# Changes to a nanobody against an antibiotic biosynthesis monooxygenase

The target is an antibiotic biosynthesis monooxygenase from Chloroflexota. Both chains are numbered sequentially as shown.

Target sequence: MEVPIVITEVAIFTALPGKDDQLGHAILQGLDIVRQHSECITAHATRCIEQPGRYMVNIVWTSLEAHTVDFRGGPLFPQWRGYIDGLIEGSAEIFHYQPF

Starting nanobody: QVQLVESGGGLVQAGGSLRLSCAASGSIIGTYSNGWYRQAPGKQRELVAAIARGGRIAYADSVKGRFTLSRDNAKNTVYLQMNSLKPEDTAVYYCNVHGKEEYWGQGTQVTVSS

This is the structural model for those sequences.
């Protein structure tokens, strides 16, 4: 019997100039939206010490598709984007990790 | 306030089984995601198994096929059935509830002897 393996999303965000603190606050508010998702297990954010304004978001999902299909195609995604759009430089760096 | 109380730990020989329980003092088990974490001496706490708000259960790769998480909403309790235990599973096991606030139990020791 195949069992689902937890998947960790790691997303790196970099604030636009002058938006360091604003982005941090927006990320924390936005994670409350992410946590409403039925397939989200945990969601946390940390700030890079070496580069103020660089943030790492770690979200544990029940599957890769829970993030890449269900969340991104669902009604919570635009709400999440509404918090961080206009505050980030470029696009987020996003990768998914599995336990080994 | 909300309290999480783990039980069911103990000493067991390799290949044996234990069943951990996590009882919550509030009606939060069916509302938020719940997880079991473990921490061995000198190591970071790691996620072992979790049930998402939608009810889907997922595991760390190291325990898949050996551990089974289940939930009893009427008893406000989450269980972790641990089979085929290995010495590497020796750790303090913690129950967690993750929502807007995060709650942790005090932990229960599991020791697997060779």

The effect of each change was obtained by comparing interface scores from a structure prediction model, so structures and outcomes alike are computed, not measured.

## 1. S33N/R53L

The first step changed two binder residues. S33, in CDR1, hydrogen-bonded through its side chain to the backbone of the target's I41 and lay against that residue. R53, in CDR2, reached the backbone of the target's Q36 with its side chain, covered Q36 and S38, and paired backbone to backbone with S38. Predicted binding was reduced, and the starting design remained the baseline. The model gave no reliable placement for N33 or L53. One likely factor is that leucine cannot make the side-chain hydrogen bond that arginine made.

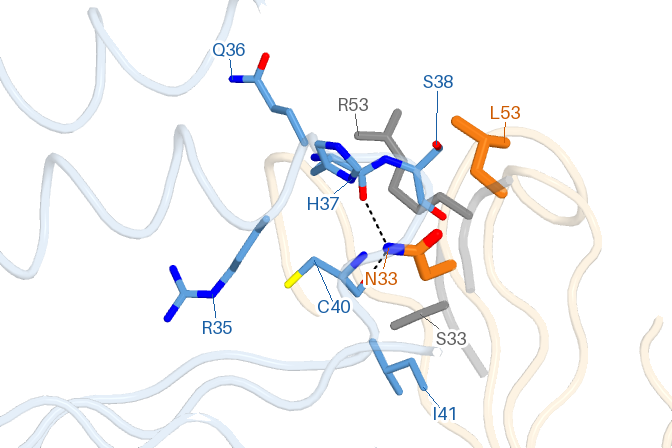
R53L and S33N near the target's R35, Q36, S38 and I41, with old side chains gray, new ones orange and target residues blue. In every panel, a dashed line is a polar contact in that particular model; the text follows the consensus of the predictions, so the two can differ.

## 2. A52H/R56Y

Both changes fell in CDR2, close to the target's E39. A52 made a small contact with E39, while R56 formed a salt bridge with it and also touched T62. The double change ranked lower than the baseline, which was kept. The new side chains could not be placed with confidence, but tyrosine carries no charge to replace arginine's pairing with E39, which may have contributed.

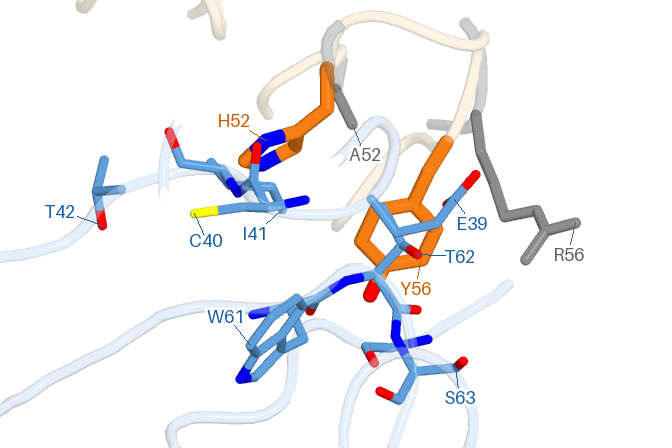
R56Y and A52H laid onto the earlier design's pose, near the target's E39, I41 and T62.

## 3. R53Q/G54L

This step returned to R53, with its contacts to Q36 and S38, and added its neighbor G54, whose backbone hydrogen-bonded with the backbone of the target's S38. Computed binding went down, and neither change was carried forward. With no dependable pose, the new contacts are unknown. Leucine's added bulk at a glycine position close to the target is a plausible cause, though the two changes were not separated.

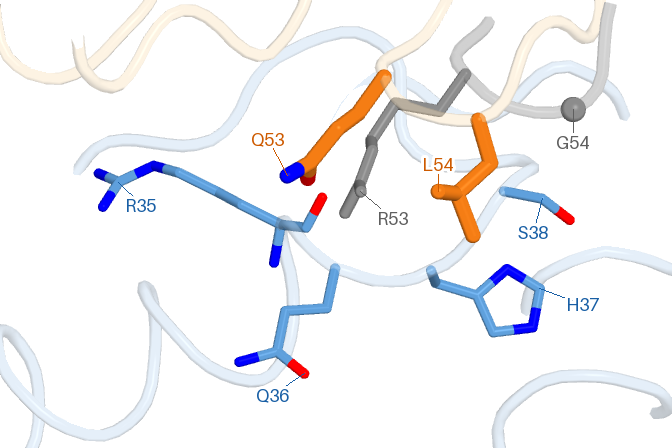
R53Q and G54L near the target's R35, Q36, H37 and S38.

## 4. I57P/Y59L

Further along CDR2, I57 only grazed the target's P4. Y59 lay against V3 and made backbone hydrogen bonds with P4 and V6. Predicted binding was improved, and P57 and L59 both entered the baseline. P57 now touched V3, and L59 kept all the contacts of the tyrosine. Elsewhere, the binder's K64 gained a salt bridge with the target's E2, and D61 met I5. The new charge pairing may have helped, but credit cannot be divided between the two changes.

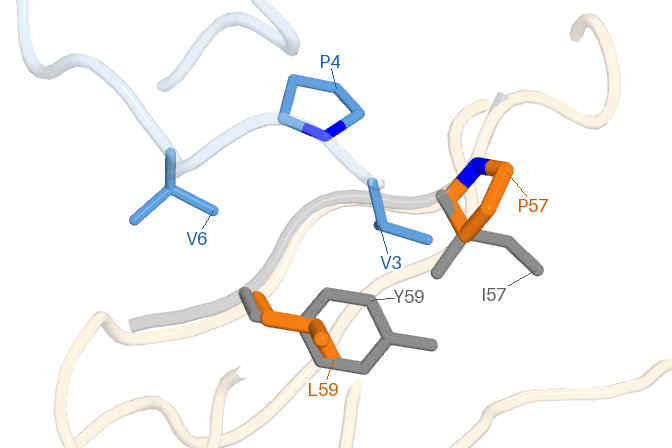
Y59L and I57P near the target's V3, P4 and V6.

## 5. A52S/E102D

Here A52, beside the target's E39, gained a hydroxyl group, and E102 in CDR3, hydrogen-bonded with the target's H44, was shortened to aspartate. The pair ranked lower, leaving the baseline as it was. Both replacements were chemically mild, and without a trustworthy pose the contacts offer no explanation.

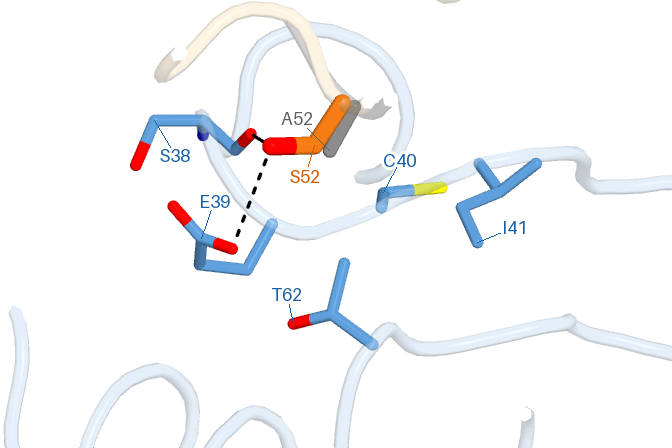
A52S near the target's S38, E39, I41 and T62.

## 6. R53K/N96T/E102D

Three binder residues changed together: R53, with its contacts to Q36 and S38; N96 in CDR3, which had no steady contact with the target; and E102, bonded with H44. Computed binding went up, and all three changes joined the baseline. K53 reached the backbone of both R35 and Q36 with its side chain and kept the backbone pairing with S38, while D102 still bonded with H44. The binder's H98 lost its contacts with R35 but gained one with I41. Lysine preserved arginine's positive charge and aspartate preserved glutamate's negative one, which probably made both easy to accommodate.

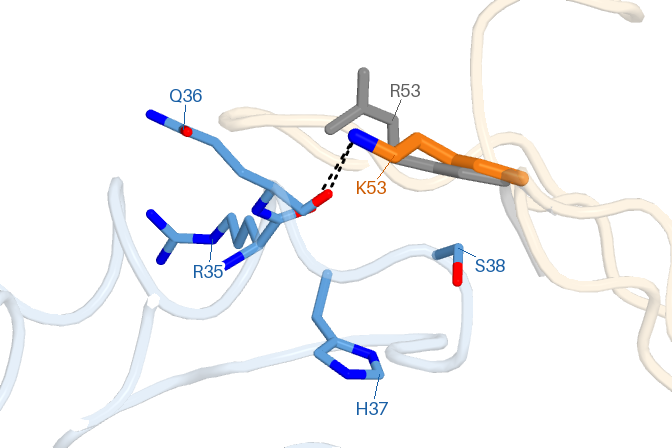
R53K near the target's R35, Q36, H37 and S38.

## 7. R56Y/L59W

In the current baseline, R56 lay against the target's P4 and E39, and L59 covered V3 while its backbone bonded with P4 and V6. Replacing both with aromatic residues reduced predicted binding, so R56 and L59 stayed. The new residues were not short of contacts: Y56 touched S38, E39 and T62, and W59 touched V3 and P4 with its backbone bonds intact. However, K53 lost its side-chain hydrogen bonds to the backbone of R35 and Q36. That loss may have outweighed the added aromatic surface.

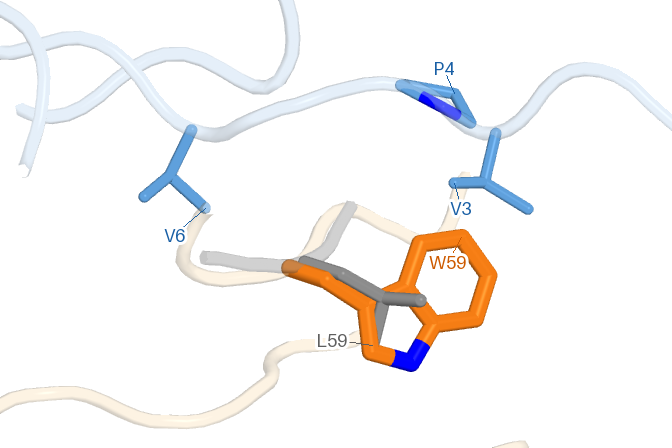
L59W near the target's V3, P4 and V6.

## 8. P57I/A58R

This step put isoleucine back at position 57, where proline touched the target's V3, and replaced A58, a small CDR2 residue lying against P4, V6 and T62. Predicted binding was greatly reduced, and the baseline was retained. Neither new side chain had a confident position. A long, charged arginine seems poorly suited to the largely nonpolar spot that alanine occupied, although the return to isoleucine may also have contributed.

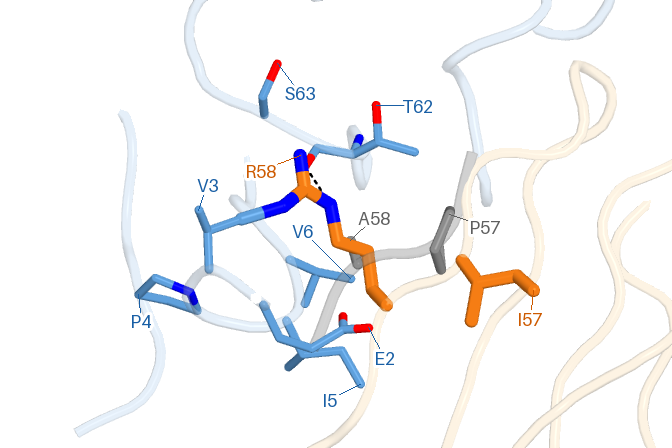
A58R and P57I near the target's V3, P4, V6 and T62.

## 9. I51P/K100Y

I51 in CDR2 came only marginally near the target's I41. K100 in CDR3 formed a salt bridge with the target's D32. Changing both made the design rank far lower, and neither was kept. The pose was unreliable, but tyrosine has no positive charge with which to answer D32, a likely part of the loss. Proline at position 51 could not be judged separately.

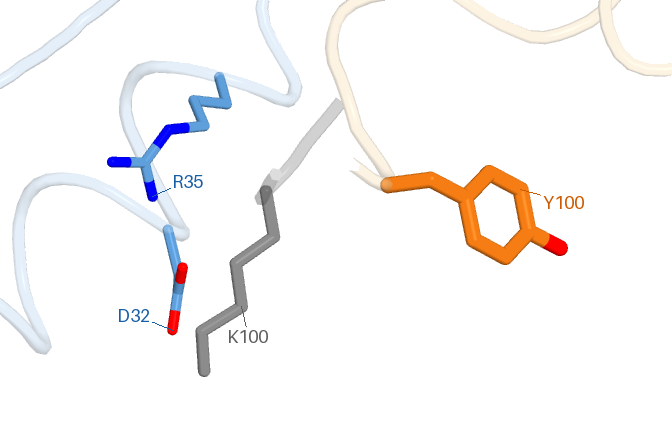
K100Y laid onto the earlier design's pose, near the target's D32 and R35.

## 10. S33A/A52S

S33 still used its side chain to hydrogen-bond to the backbone of I41, and A52 still rested against E39. The first lost its hydroxyl group and the second gained one. Computed binding went up, and A33 and S52 became part of the baseline. A33 kept its nonpolar contact with I41 without the hydrogen bond, while S52 bonded to the backbone of S38 and to E39. One polar contact was thus exchanged for two, which may have helped, but the step does not show which change mattered.

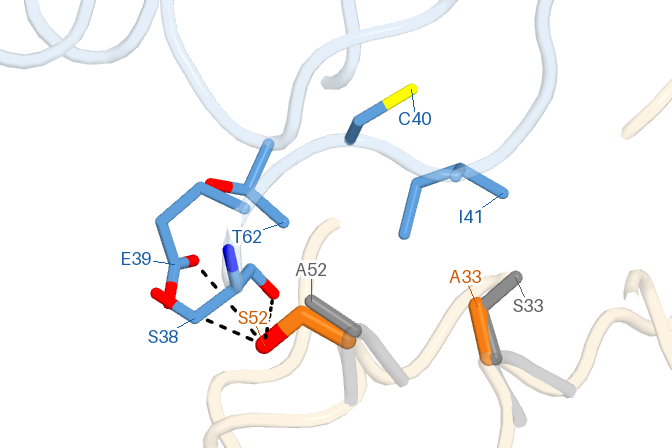
A52S and S33A near the target's S38, E39 and I41.

## 11. S52G/D102E

This step removed the side chain of S52, with its hydrogen bonds to S38 and E39, and restored glutamate at position 102, where aspartate bonded with H44. Predicted binding was essentially unchanged, and the baseline stayed in place. G52 came only loosely near S38, I41 and T62, and E102 skimmed T42 in place of its bond with H44. The lost hydrogen bonds apparently contributed little, unless opposing effects canceled.

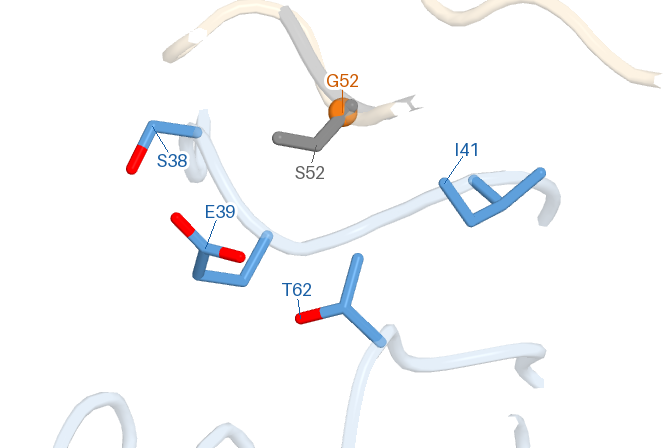
S52G near the target's S38, E39, I41 and T62.

## 12. P57T/D102K

P57 touched the target's V3, and D102 hydrogen-bonded with H44. Their replacement by threonine and lysine made the design rank far lower, so both originals remained. The model offered no dependable view of the new contacts. Lysine reverses the charge at position 102, which probably suited the site beside H44 poorly; the share due to threonine is unknown.

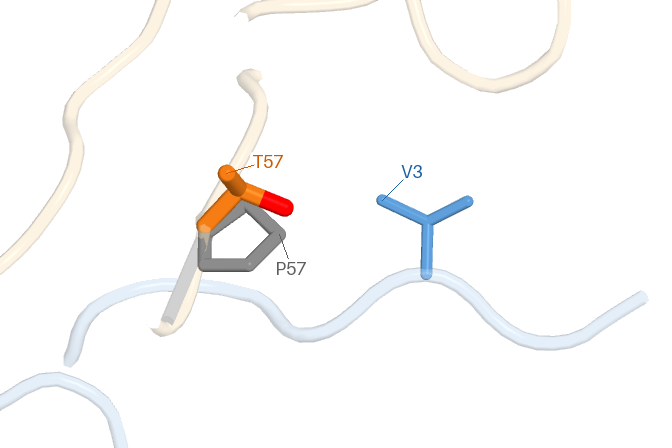
P57T near the target's V3.

## 13. Y32N/S52G

Y32 in CDR1 had no steady contact with the target, whereas S52 held its hydrogen bonds to S38 and E39. Predicted binding was improved by the pair, and N32 and G52 were carried forward. N32 also made no steady contact, G52 sat only loosely near S38, I41 and T62, and K53 gained contact with Q36. These small differences do not clearly explain the gain, but they suggest that the serine's hydrogen bonds were dispensable.

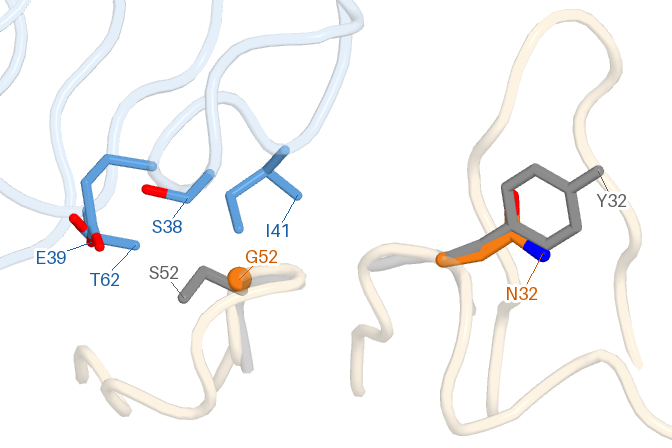
S52G and Y32N, with the target's S38, E39, I41 and T62 drawn.

## 14. L59V/G99N

L59 covered the target's V3 and paired through its backbone with P4 and V6; G99 in CDR3 passed loosely by R35. With valine and asparagine in their places, computed binding went up, and both entered the baseline. V59 kept every contact of the leucine, and N99 was still only loosely near R35. K53 lost its side-chain bond to the backbone of Q36, and P57 its contact with V3, so the contacts do not account for the improvement.

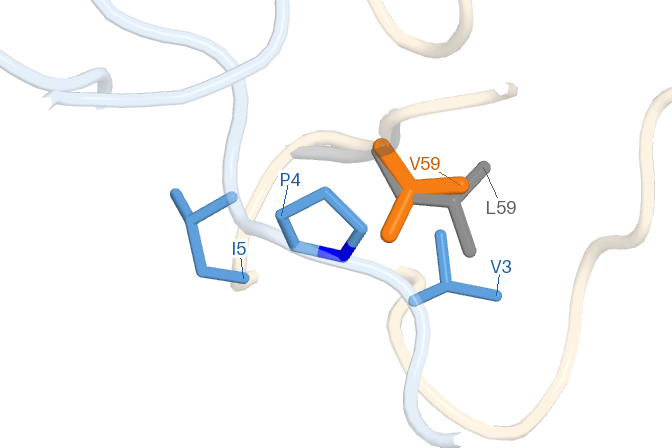
L59V near the target's V3, P4 and I5.

## 15. G54N/N99E

G54 still made its backbone hydrogen bond with S38, and N99 lay loosely near R35. Changing them to asparagine and glutamate reduced predicted binding greatly, and the baseline was kept. N54 touched S38 but no longer made the backbone bond, a loss that may have counted against it. E99 remained only loosely near R35, so its opposite charge brought no evident benefit.

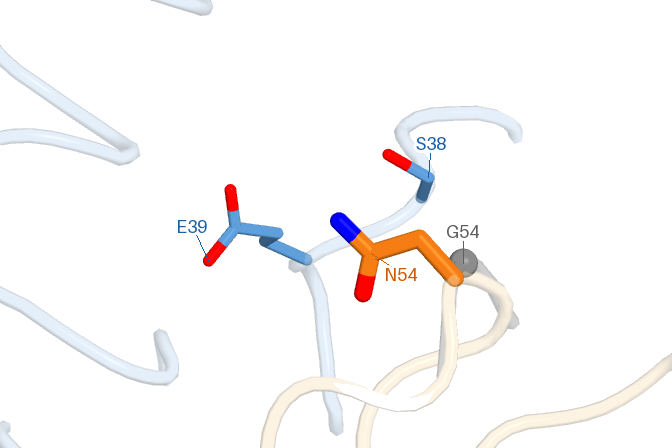
G54N near the target's S38 and E39.

## 16. G52T/G54Y

The two CDR2 glycines changed together: G52, loosely near S38, I41 and T62, and G54, with its backbone bond to S38. The design ranked lower, and both glycines were retained. T52 did hydrogen-bond to the backbone of S38 and touched E39, and Y54 covered H37 and S38. Yet the backbone bonds from positions 53 and 54 to S38 were gone, as was H98's contact with I41. Added bulk probably disturbed this close approach.

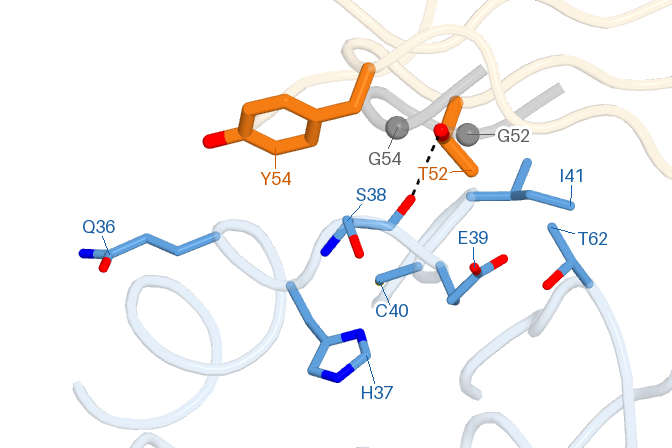
G52T and G54Y near the target's H37, S38, E39 and I41.

## What this target wants from a binder

The best design overall was the baseline set in step 14, which ranked far higher than the starting nanobody.

Final nanobody: QVQLVESGGGLVQAGGSLRLSCAASGSIIGTNANGWYRQAPGKQRELVAAIGKGGRPAVADSVKGRFTLSRDNAKNTVYLQMNSLKPEDTAVYYCTVHNKEDYWGQGTQVTVSS

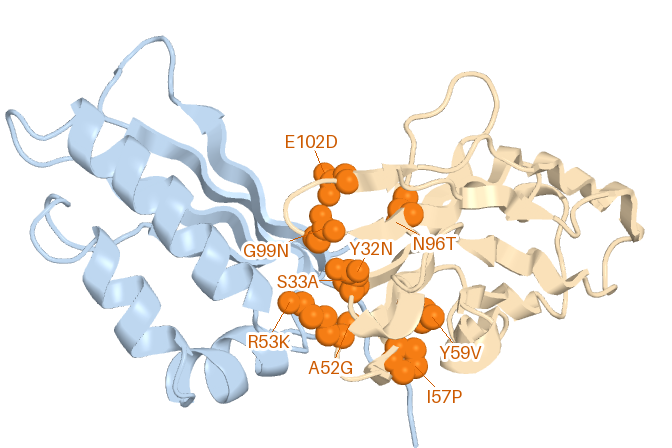
The whole final complex, with the target pale blue, the binder pale orange and the side chains that differ from the start shown as orange spheres.

The predictions favor a CDR2 that stays slim where it meets S38. Glycine at position 54 is the safest choice: leucine, asparagine and tyrosine all accompanied losses, though always with a second change. Position 52 also favors a small residue. Glycine was accepted, serine gave mixed results, and histidine and threonine came with losses.

Charge matters around this core. Position 53 favors lysine, while leucine and glutamine appeared in weaker designs. Arginine at 56 faces E39, and tyrosine there twice accompanied a loss. In CDR3, lysine at 100 answers D32, and an acid at 102 suits H44, with aspartate and glutamate both tolerated and lysine best avoided.

Against V3, P4 and V6, position 59 favors leucine or valine over tryptophan, and 58 favors small alanine over arginine. Proline at 57 was the better companion in every comparison, and alanine at 33 sufficed against I41. Because every step combined changes, these remain predicted preferences, not isolated effects.